# Reading an Antibody Interface on an ABM Domain, One Substitution at a Time

The surface covered here is mostly helical and rich in alanine and glycine, so much of it offers little side chain to hold. Around those small residues sit charged arginine, glutamate and aspartate, a pair of histidines, and a tryptophan from a neighbouring strand. The target is an ABM domain-containing protein, and the binder is an antibody Fv made of a VH and a VL chain. Every structure and every binding outcome below is a computer prediction; none has been measured in a laboratory.

Target sequence: MAETLEITTLRPAAGRTAKDFVEANADINAYLQRQPGFLWRRIVGTNDGRIIDIVAYDSLPHARAGAAGITGEMADSPVHATIDHDSVDWQITTALQYRM

Starting binder, VH then VL: VH: QVQLKESGPGLVAPSQSLSITCTVSGFSLTKLIVNWVRQPPGKGLEWLGMIRPSGKAVYNSALKSRLSISKDNSKSQVFLKMNSLHTDDTARYYCARSEGSYLEYWGQGTTLTVSS VL: DIQMTQSPASLSASVGETVTITCRASGNVYFFLAWYQQKQGKSPQLLVYYTDELADGVPSRFSGSGSGTQYSLKINSLQPEDFGSYYCQHLYLNKATFGGGTKLEIK

Folding the sequences together gives this model.
Amino acid sequence: MAETLEITTLRPAAGRTAKDFVEANADINAYLQRQPGFLWRRIVGTNDGRIIDIVAYDSLPHARAGAAGITGEMADSPVHATIDHDSVDWQITTALQYRM
Amino acid sequence: QVQLKESGPGLVAPSQSLSITCTVSGFSLTKLIVNWVRQPPGKGLEWLGMIRPSGKAVYNSALKSRLSISKDNSKSQVFLKMNSLHTDDTARYYCARSEGSYLEYWGQGTTLTVSS
Amino acid sequence: DIQMTQSPASLSASVGETVTITCRASGNVYFFLAWYQQKQGKSPQLLVYYTDELADGVPSRFSGSGSGTQYSLKINSLQPEDFGSYYCQHLYLNKATFGGGTKLEIK
């Protein structure tokens, strides 16, 4: 299976924590469960305080639509206030190897 | 059926204020974003700002000090106000709905002329 | 803020020719790049969204491409109804920026 991974690297907003970001994602998790082609999500923290948010989809069109809705349909989600938007690095990628 | 229609004063004197109304139908202002865009005669498109479902507005940085965007959900209306007008503000003003990263539905636009 | 530089500013071409319009962003726009057509006296209309996806009803002679900071709109086999102005547009994190436009005139 060729998964399409949306990978977002970010820092919490000033005065916010990675825990705040995770807690603010309840509505985003529900939104993602409704998206065509959504497979799974992983949110991880790095030693230097960044967050890496990985969302897997079954195709590029589904990943693009899912990502666009985060700032469209979900524009009022509390998650956006927890993010330092100047820190965001965002990529859509294709898995080159899949091993379990 | 999604529609947006702008209405405004047409002609305004310099230094005065502009108020334009965008009346929408076929969607809810509690769910979708409305943008304002203007176009001076013979020139390109300039994004002015937008209003979120929550009522919070975002503005073009260059014009932020002069702009105010608000809405009335119950009347399906979005309002653009601009202060301290000068002749460079002469343009056609559009409202447009966004549903992600693009402006899918546009109004016909309304012309504002700023002249003595 | 991201700035969009569009070229050429104007272009004349004959029916049946292929033309390409380019748009350069001052920073990475992450596929959130749209193209609009505006015919004389009309409102803009969406042609392409997400870099390369055609809006409903847009003929297949239109195509978008690009990544990072460089994007293009290509029109194959130009038709009389294609003349007008074309704009690229970036919308990311609730901010939108348009390119300066390209006026396409039919010879």
């Amino acid at each position: 299976m060729a998964e399409t991974l949306e990978i977002t690297t970010l820092r919490p907003a000033a005065g916010r924590t990675a825990k705040d970001f995770v807690e603010a994602n309840a509505d985003i998790n529900a939104y993602l469960q409704r998206q065509p082609g959504f497979l799974w999500r992983r949110i991880v923290g790095t030693n230097d305080g960044r967050i890496i948010d990985i969302v897997a989809y079954d195709s590029l069109p589904h990943a693009r639509a899912g990502a666009a809705g985060i700032t469209g349909e979900m524009a009022d989600s509390p998650v956006h206030a927890t993010i330092d938007h100047d820190s965001v690095d965002w990529q859509i990628t294709t898995a080159l190897q899949y091993r379990m | 059926q999604v529609q947006l229609k702008e209405s405004g004063p047409g002609l305004v004197a310099p230094s005065q204020s502009l108020s334009i109304t965008c009346t929408v139908s076929g969607f809810s202002l509690t769910k979708l974003i409305v943008n304002w865009v203007r176009q001076p005669p013979g020139k390109g498109l300039e994004w002015l700002g937008m209003i979120r479902p929550s009522g919070k507005a975002v503005y073009n940085s260059a014009l932020k000090s002069r702009l105010s965007i608000s809405k009335d959900n119950s009347k399906s209306q979005v309002f653009l106000k601009m202060n301290s007008l000068h002749t460079d503000d002469t343009a056609r003003y559009y409202c447009a709905r966004s549903e992600g990263s693009y402006l899918e539905y546009w109004g016909q636009g309304t012309t504002l002329t700023v002249s003595s | 803020d991201i700035q969009m530089t569009q070229s050429p500013a104007s272009l004349s071409a004959s029916v049946g020719e292929t033309v390409t319009i380019t748009c350069r962003a001052s920073g990475n726009v992450y596929f959130f790049l749209a193209w609009y057509q505006q015919k004389q006296g009309k409102s803009p209309q969406l042609l392409v969204y997400y870099t390369d996806e055609l809006a409903d009803g847009v003929p297949s002679r239109f195509s978008g491409s690009g990544s990072g900071t460089q994007y293009s709109l290509k029109i194959n086999s130009l038709q009389p109804e294609d003349f007008g102005s074309y704009y690229c547009q970036h919308l990311y994190l609730n901010k939108a920026t348009f390119g300066g436009g390209t006026k396409l005139e039919i010879k």

Residues are numbered sequentially along each chain, not by an antibody scheme. Each trial changes the template, meaning the best design so far, and a variant replaces it only if it is predicted to bind better. The starting binder has no reliably modelled position on the target, so its contacts cannot be read.

## VH p.Gly100Arg

What does p.Gly100Arg, in CDR-H3, do to the interaction with the target?

It is predicted to tighten the interaction by a large margin, and the variant becomes the template. Gly100 has no side chain to offer. In the model, Arg100 forms a salt bridge with target Glu73, hydrogen-bonds to target Gln35 and to the backbone of target Ala65, and packs against target Ala68. A long, positively charged side chain probably suits this spot because an acidic residue lies within reach.

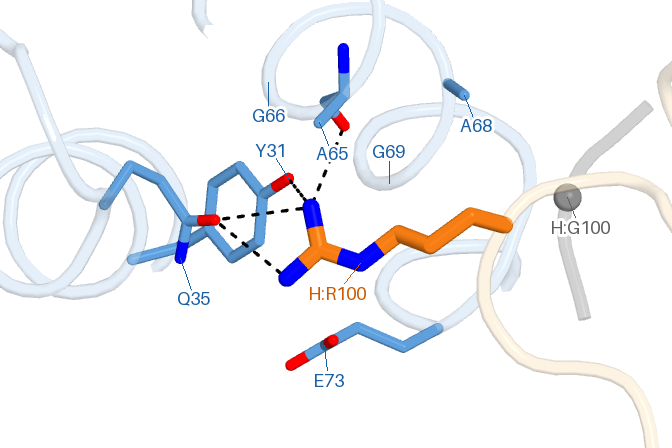
Close-up of VH p.Gly100Arg, with the old side chain in gray, the new one in orange and target residues Tyr31, Gln35, Ala65, Gly66, Ala68, Gly69 and Glu73 in blue. Here and below, any dashes link polar atoms that lie close in one sampled model; the text goes by what most predictions agree on, which may be fewer bonds.

## VL p.Tyr92Gln

True or false: the p.Tyr92Gln variant, changed in CDR-L3, would outperform the template in binding the target?

False; the two are predicted to tie, and the template stays. Tyr92 packs against target Thr71, while Gln92 makes no lasting contact with the target. Losing that contact costs nothing noticeable, which suggests that Tyr92 contributes little here.

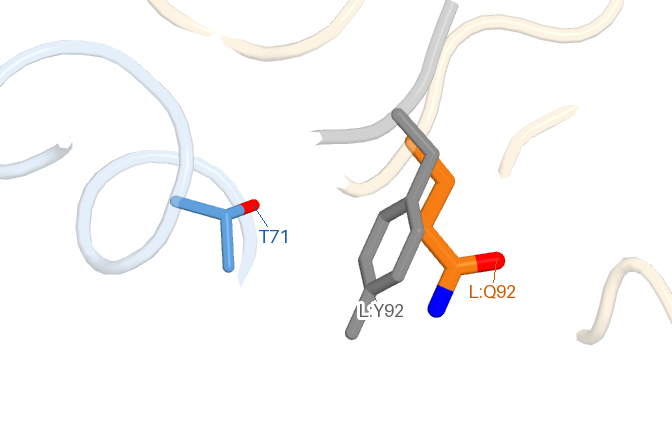
Close-up of VL p.Tyr92Gln beside target residue Thr71.

## VH p.Ser54Gly with VL p.Phe32Glu and VL p.Leu93Lys

How do p.Ser54Gly in CDR-H2, p.Phe32Glu in CDR-L1 and p.Leu93Lys in CDR-L3, made together, affect how well the binder recognises the target?

Recognition is predicted to suffer badly, and the template is unchanged. In the template, Ser54 hydrogen-bonds to target Asp76 through both side chain and backbone, Phe32 packs on target Ala68 and Trp90, and Leu93 rests against target Thr71. The variant has no trustworthy modelled position, so its own contacts are unknown. Putting charges in place of two greasy side chains may be part of the problem, but the trial cannot divide the blame among the three substitutions.

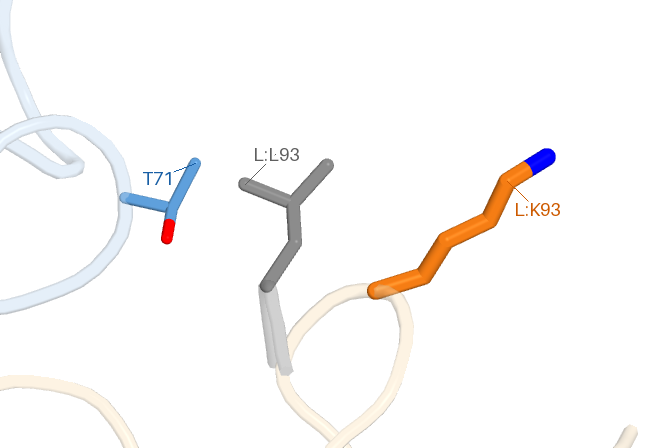
Close-up of VL p.Leu93Lys near target residue Thr71, with the variant laid onto the earlier design's pose.

## VH p.Ile33Thr with VL p.Glu53Leu and VL p.Tyr92Phe

Is binding to the target diminished when p.Ile33Thr in CDR-H1, p.Glu53Leu in CDR-L2 and p.Tyr92Phe in CDR-L3 are combined?

Yes, it is predicted to be greatly diminished, and the template stays in place. There, Ile33 packs on target Gly72, Glu53 pairs with target Arg64 in a salt bridge and touches target Pro61, and Tyr92 sits against target Thr71. Once again the variant cannot be placed with confidence. Leucine carries no charge to pair with Arg64, a plausible contributor, though the three effects remain tangled.

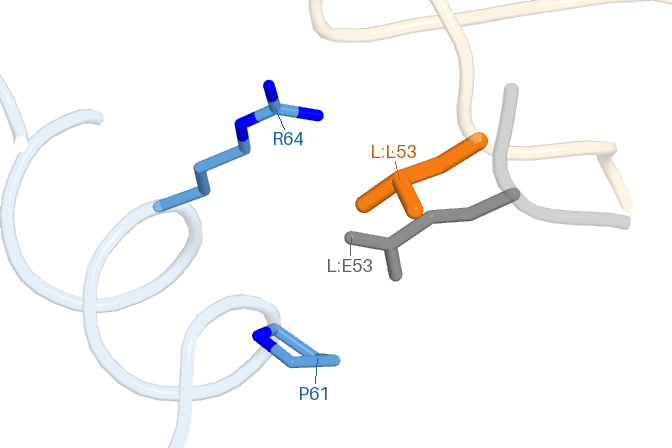
Close-up of VL p.Glu53Leu with target residues Pro61 and Arg64.

## VL p.Tyr92Gly

Hypothetically, would p.Tyr92Gly in CDR-L3 make this binder worse at binding the target, or better?

Neither, according to the prediction, so the template is kept. Tyr92 packs on target Thr71; Gly92 makes only a marginal contact with it. Elsewhere the model gains packing of VH Arg100 on target Tyr31 and of VL Phe32 on target Ala67. As with glutamine, removing the ring has little predicted effect, so this position seems tolerant.

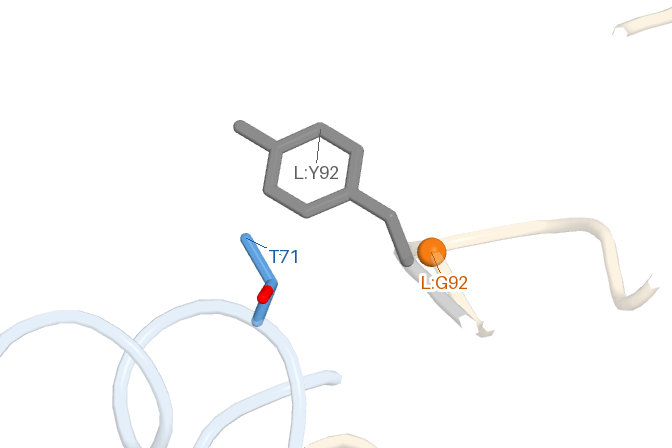
Close-up of VL p.Tyr92Gly beside target residue Thr71.

## VL p.Leu93Phe

What does p.Leu93Phe, in CDR-L3, do to the interaction with the target?

It is predicted to tighten it by a large margin, and Phe93 joins the template. Leu93 packs only on target Thr71, whereas Phe93 also packs on target Ala75, His80 and His85. VL Asn94 gains a hydrogen bond to the backbone of target Gly72. On the VH side, Ile33 loses its packing on Gly72, and Ser54 loses its backbone hydrogen bond to, and packing on, Asp76. The broader aromatic contact probably outweighs those losses.

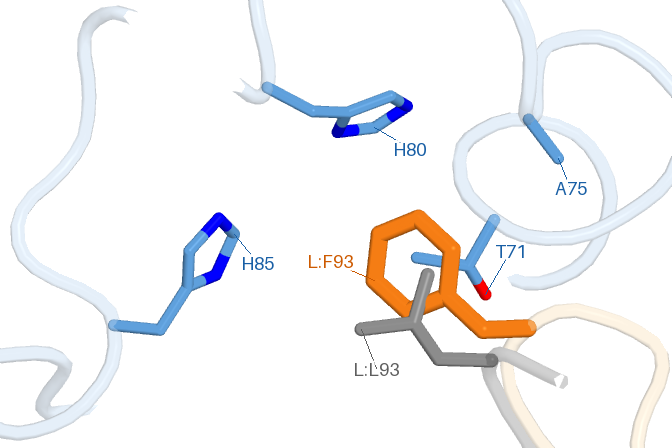
Close-up of VL p.Leu93Phe with target residues Thr71, Ala75, His80 and His85.

## VL p.Tyr30Trp

True or false: the p.Tyr30Trp variant, changed in CDR-L1, would outperform the template in binding the target?

False; a tie is predicted, and the template is retained. Tyr30 packs on target Trp90, and Trp30 does the same. One aromatic side chain replaces another against an aromatic partner, so the bulkier ring seems to bring nothing extra.

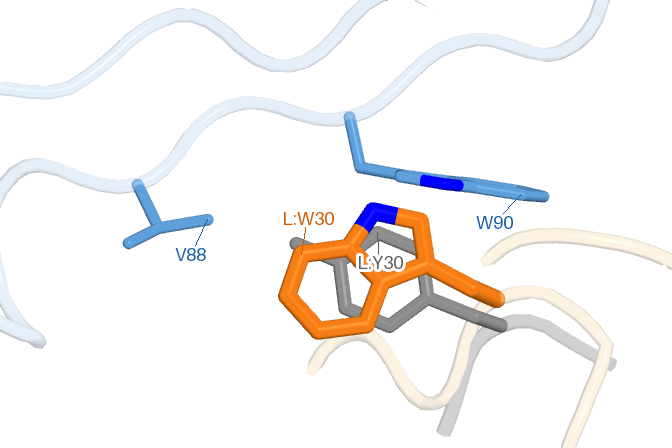
Close-up of VL p.Tyr30Trp with target residues Val88 and Trp90.

## VH p.Glu99Tyr

How does p.Glu99Tyr, in CDR-H3, affect how well the binder recognises the target?

Recognition is predicted to be essentially the same, and the template does not change. Glu99 lies close to target Glu73, which carries the same negative charge. Tyr99 removes that clash of charges but makes only slight contact with Glu73, while the neighbouring Arg100 now packs on it. Relieving the repulsion might be expected to help, yet no benefit appears, and the contacts do not say why.

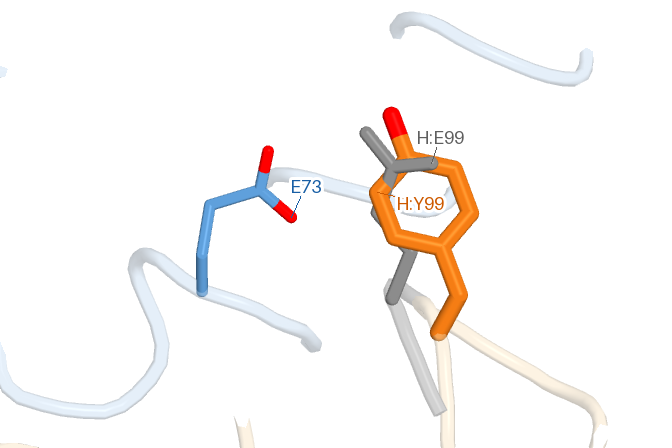
Close-up of VH p.Glu99Tyr beside target residue Glu73.

## VH p.Pro53Tyr and VH p.Lys56Arg with VL p.Phe32Leu

Is binding to the target diminished when p.Pro53Tyr and p.Lys56Arg, both in CDR-H2, are joined by p.Phe32Leu in CDR-L1?

No; it is predicted to be clearly enhanced, and all three substitutions enter the template. Pro53 makes no lasting contact, but Tyr53 packs on target Glu73. Lys56 only grazes target Asp76, while Arg56 forms a salt bridge with it. Leu32 keeps the packing of Phe32 on target Ala68 and Trp90. VL Phe31 also gains packing on target Ala67, and Phe93 a backbone-to-backbone hydrogen bond with target Thr71. The added opposite-charge pair is a likely help, but the gain belongs to the set.

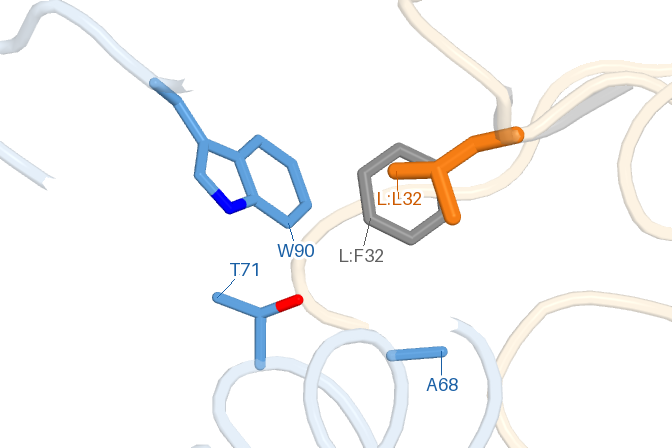
Close-up of VL p.Phe32Leu with target residues Ala68, Thr71 and Trp90.

## VL p.Phe31Asp

Hypothetically, would p.Phe31Asp in CDR-L1 make this binder worse at binding the target, or better?

Much worse, by prediction, so the template stands. Phe31 packs on target Arg64, Ala67, Ala68, Trp90 and Ile92; Asp31 keeps only Trp90. The model also loses the hydrogen bond from VH Ser54 to target Asp76 and the contacts of VH Arg100 with target Tyr31. A small charged side chain is probably a poor substitute for a large ring in this largely nonpolar pocket of contacts.

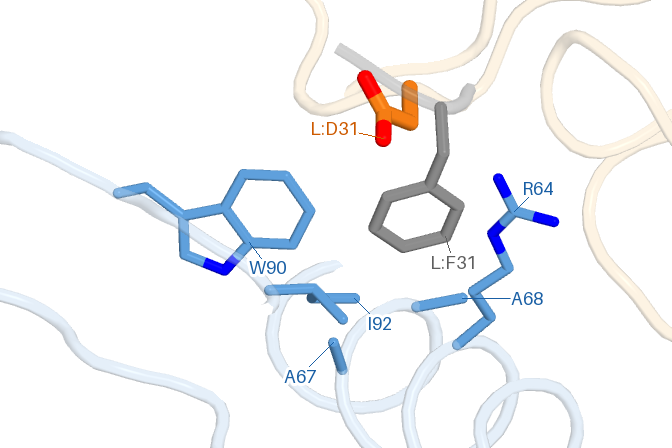
Close-up of VL p.Phe31Asp with target residues Arg64, Ala67, Ala68, Trp90 and Ile92.

## VH p.Ser54Pro

What does p.Ser54Pro, in CDR-H2, do to the interaction with the target?

It is predicted to loosen the interaction, and the template is kept. The side chain of Ser54 hydrogen-bonds to target Asp76, whereas Pro54 has no steady contact with the target. Packing of VH Tyr53 on target Glu73 and of VL Phe93 on target His85 also disappears. Proline's side chain has no polar group to replace the serine hydroxyl, which likely accounts for part of the loss.

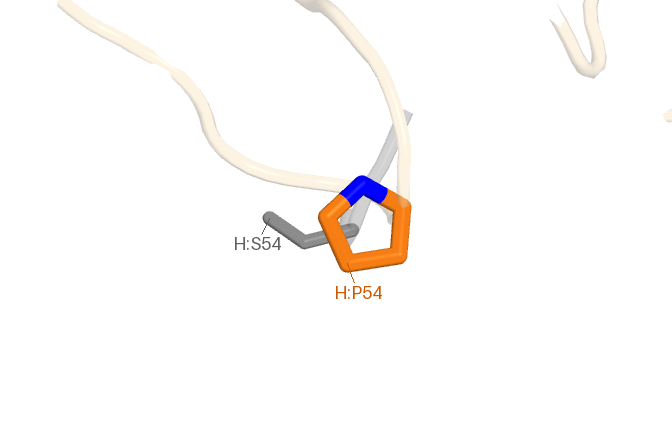
Close-up of VH p.Ser54Pro, with the old binder laid onto the new pose and no target residue close enough to be drawn.

## VL p.Phe93Leu

True or false: the p.Phe93Leu variant, changed in CDR-L3, would outperform the template in binding the target?

False; it is predicted to underperform, and Phe93 remains. Leu93 keeps the backbone hydrogen bond with target Thr71 and the packing on Thr71, Ala75 and His80, but loses His85. Packing of VH Arg100 on target Tyr31 and of VL Glu53 on target Pro61 goes too. The smaller, non-aromatic side chain probably fills this site less well, in keeping with the earlier gain from leucine to phenylalanine.

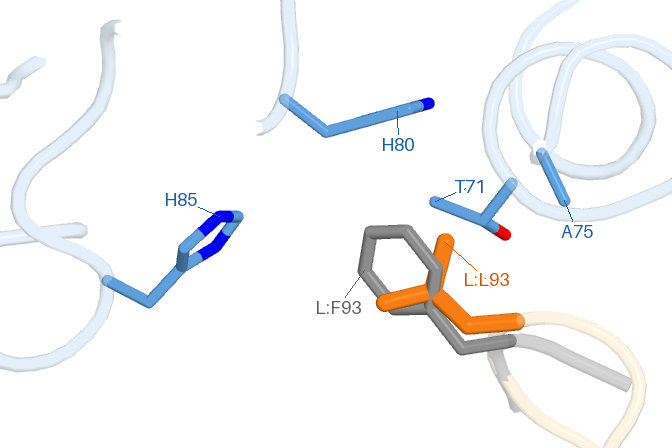
Close-up of VL p.Phe93Leu with target residues Thr71, Ala75, His80 and His85.

## VH p.Tyr53Asn

How does p.Tyr53Asn, in CDR-H2, affect how well the binder recognises the target?

Recognition is predicted to look much the same, and the template carries on. Tyr53 packs on target Glu73, while Asn53 has only a faint contact there. The hydrogen bond from VH Arg100 to target Tyr31 is lost as well. The tyrosine ring therefore seems dispensable, even though it arrived in a group of substitutions that improved the prediction.

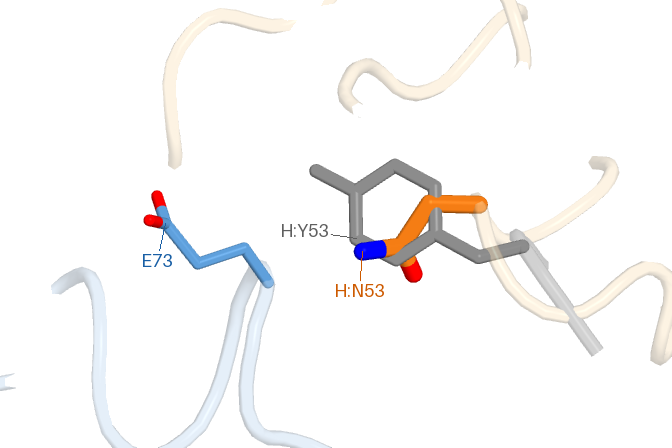
Close-up of VH p.Tyr53Asn beside target residue Glu73.

## VL p.Tyr50Val

Is binding to the target diminished in the p.Tyr50Val variant, changed in CDR-L2?

Yes, it is predicted to be strongly diminished, so Tyr50 stays in the template. Tyr50 packs on target Arg64, Ala65 and Ala68, and its backbone hydrogen-bonds to Arg64. Val50 retains only packing on Arg64. VH Arg100 also loses its salt bridge with target Glu73 and its contacts with target Tyr31. New contacts from VH Arg52 to target Asp76 and from VH Tyr53 to the backbone of Glu73 do not make up for this. Valine is probably too small to cover the same surface.

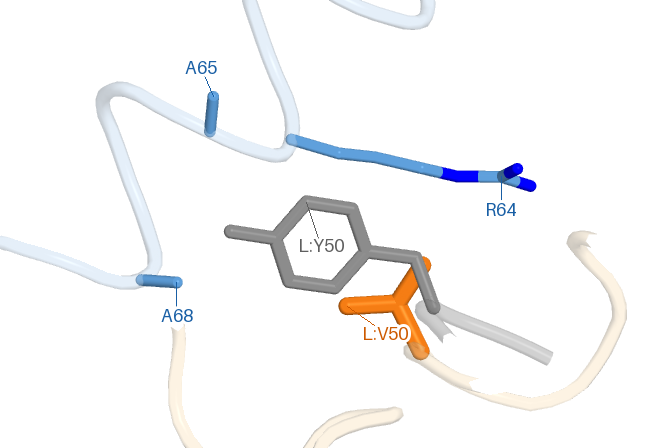
Close-up of VL p.Tyr50Val with target residues Arg64, Ala65 and Ala68.

## VL p.Phe93Tyr

Hypothetically, would p.Phe93Tyr in CDR-L3 make this binder worse at binding the target, or better?

Neither better nor worse, the prediction says, and the template is unchanged. Tyr93 keeps every contact of Phe93 with target Thr71, Ala75, His80 and His85, and adds a hydrogen bond to His80. The shared aromatic ring appears to matter more than the extra hydroxyl.

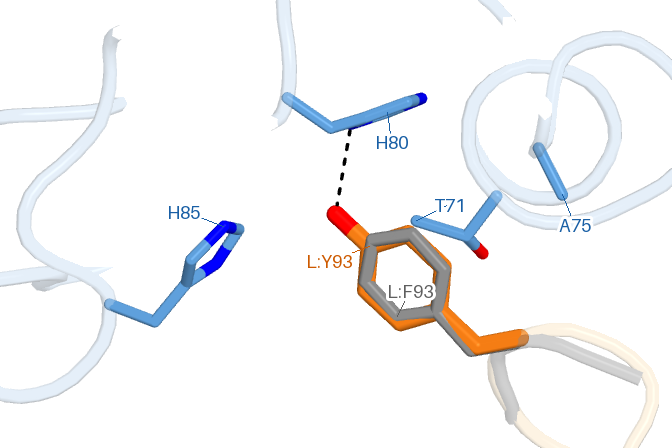
Close-up of VL p.Phe93Tyr with target residues Thr71, Ala75, His80 and His85.

## VH p.Arg100Asn

What does p.Arg100Asn, in CDR-H3, do to the interaction with the target?

Nothing notable; the interaction is predicted to hold, and the template keeps Arg100. Arginine's salt bridge with target Glu73 is lost, along with its hydrogen bonds to target Tyr31, Gln35 and the backbone of Ala65. Asn100 instead hydrogen-bonds to the backbone of Glu73 and packs on target Ala68, Gly69 and Gly72. A shorter polar side chain can apparently find a different but comparable set of contacts.

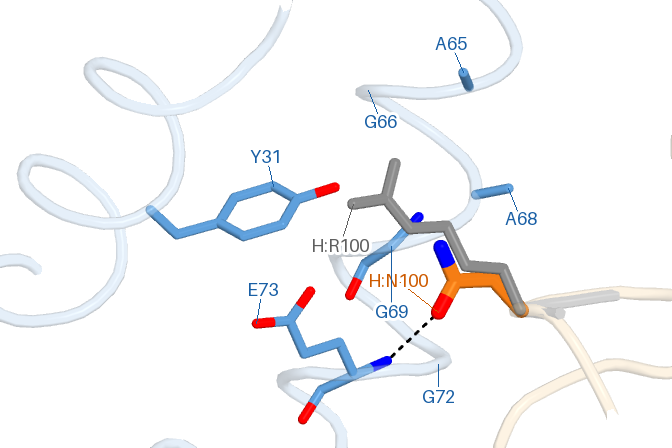
Close-up of VH p.Arg100Asn with target residues Tyr31, Ala65, Gly66, Ala68, Gly69, Gly72 and Glu73.

## The best design

The best design is the template formed by p.Pro53Tyr, p.Lys56Arg and p.Phe32Leu on top of p.Gly100Arg and p.Leu93Phe. It is predicted to bind far better than the starting binder, and its modelled interface is a confident one.

Final binder, VH then VL: VH: QVQLKESGPGLVAPSQSLSITCTVSGFSLTKLIVNWVRQPPGKGLEWLGMIRYSGRAVYNSALKSRLSISKDNSKSQVFLKMNSLHTDDTARYYCARSERSYLEYWGQGTTLTVSS VL: DIQMTQSPASLSASVGETVTITCRASGNVYFLLAWYQQKQGKSPQLLVYYTDELADGVPSRFSGSGSGTQYSLKINSLQPEDFGSYYCQHLYFNKATFGGGTKLEIK

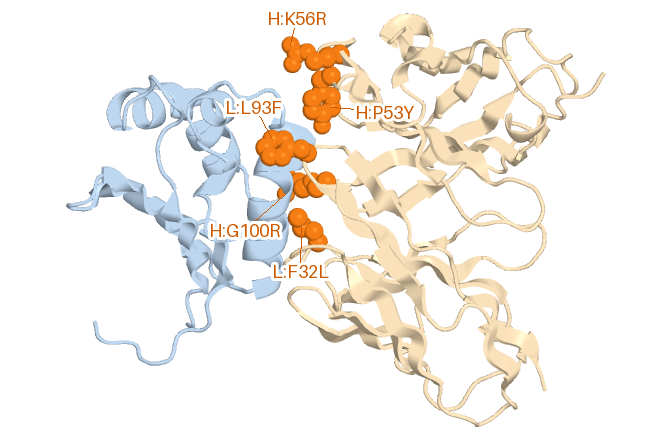
The whole final complex, with the target in pale blue, the binder in pale orange and the side chains that differ from the start as orange spheres.

## What this target wants from a binder

The predictions favor aromatic side chains on VL. Position 93 wants a ring, phenylalanine or tyrosine, against target Thr71, Ala75, His80 and His85; leucine is weaker there. Phe31 and Tyr50 cover the target's small helical residues and Arg64, and replacing them with aspartate and valine respectively is costly. Position 30 accepts tyrosine or tryptophan against Trp90.

On VH, position 100 favors a polar side chain over glycine: arginine gives the large early gain, though asparagine matches it in the later template. Ser54 is worth keeping for its hydrogen bond to Asp76, and proline is best avoided there. Arg56 adds a salt bridge with Asp76, but its own share of the gain is untested.

Charge should complement the target: positive near Glu73 and Asp76, negative near Arg64, where VL Asp52 and Glu53 both form salt bridges in the final model. The case for Glu53 is tentative, since its replacement was tried only alongside others. The same doubt covers charged residues at VL 32 and 93, which appeared only in a failing combination.

Some positions leave room for other needs. VL 92 tolerates glutamine or glycine, VH 53 tyrosine or asparagine, and VH 99 glutamate or tyrosine, all with little predicted change. A visible contact, then, is not always one that matters.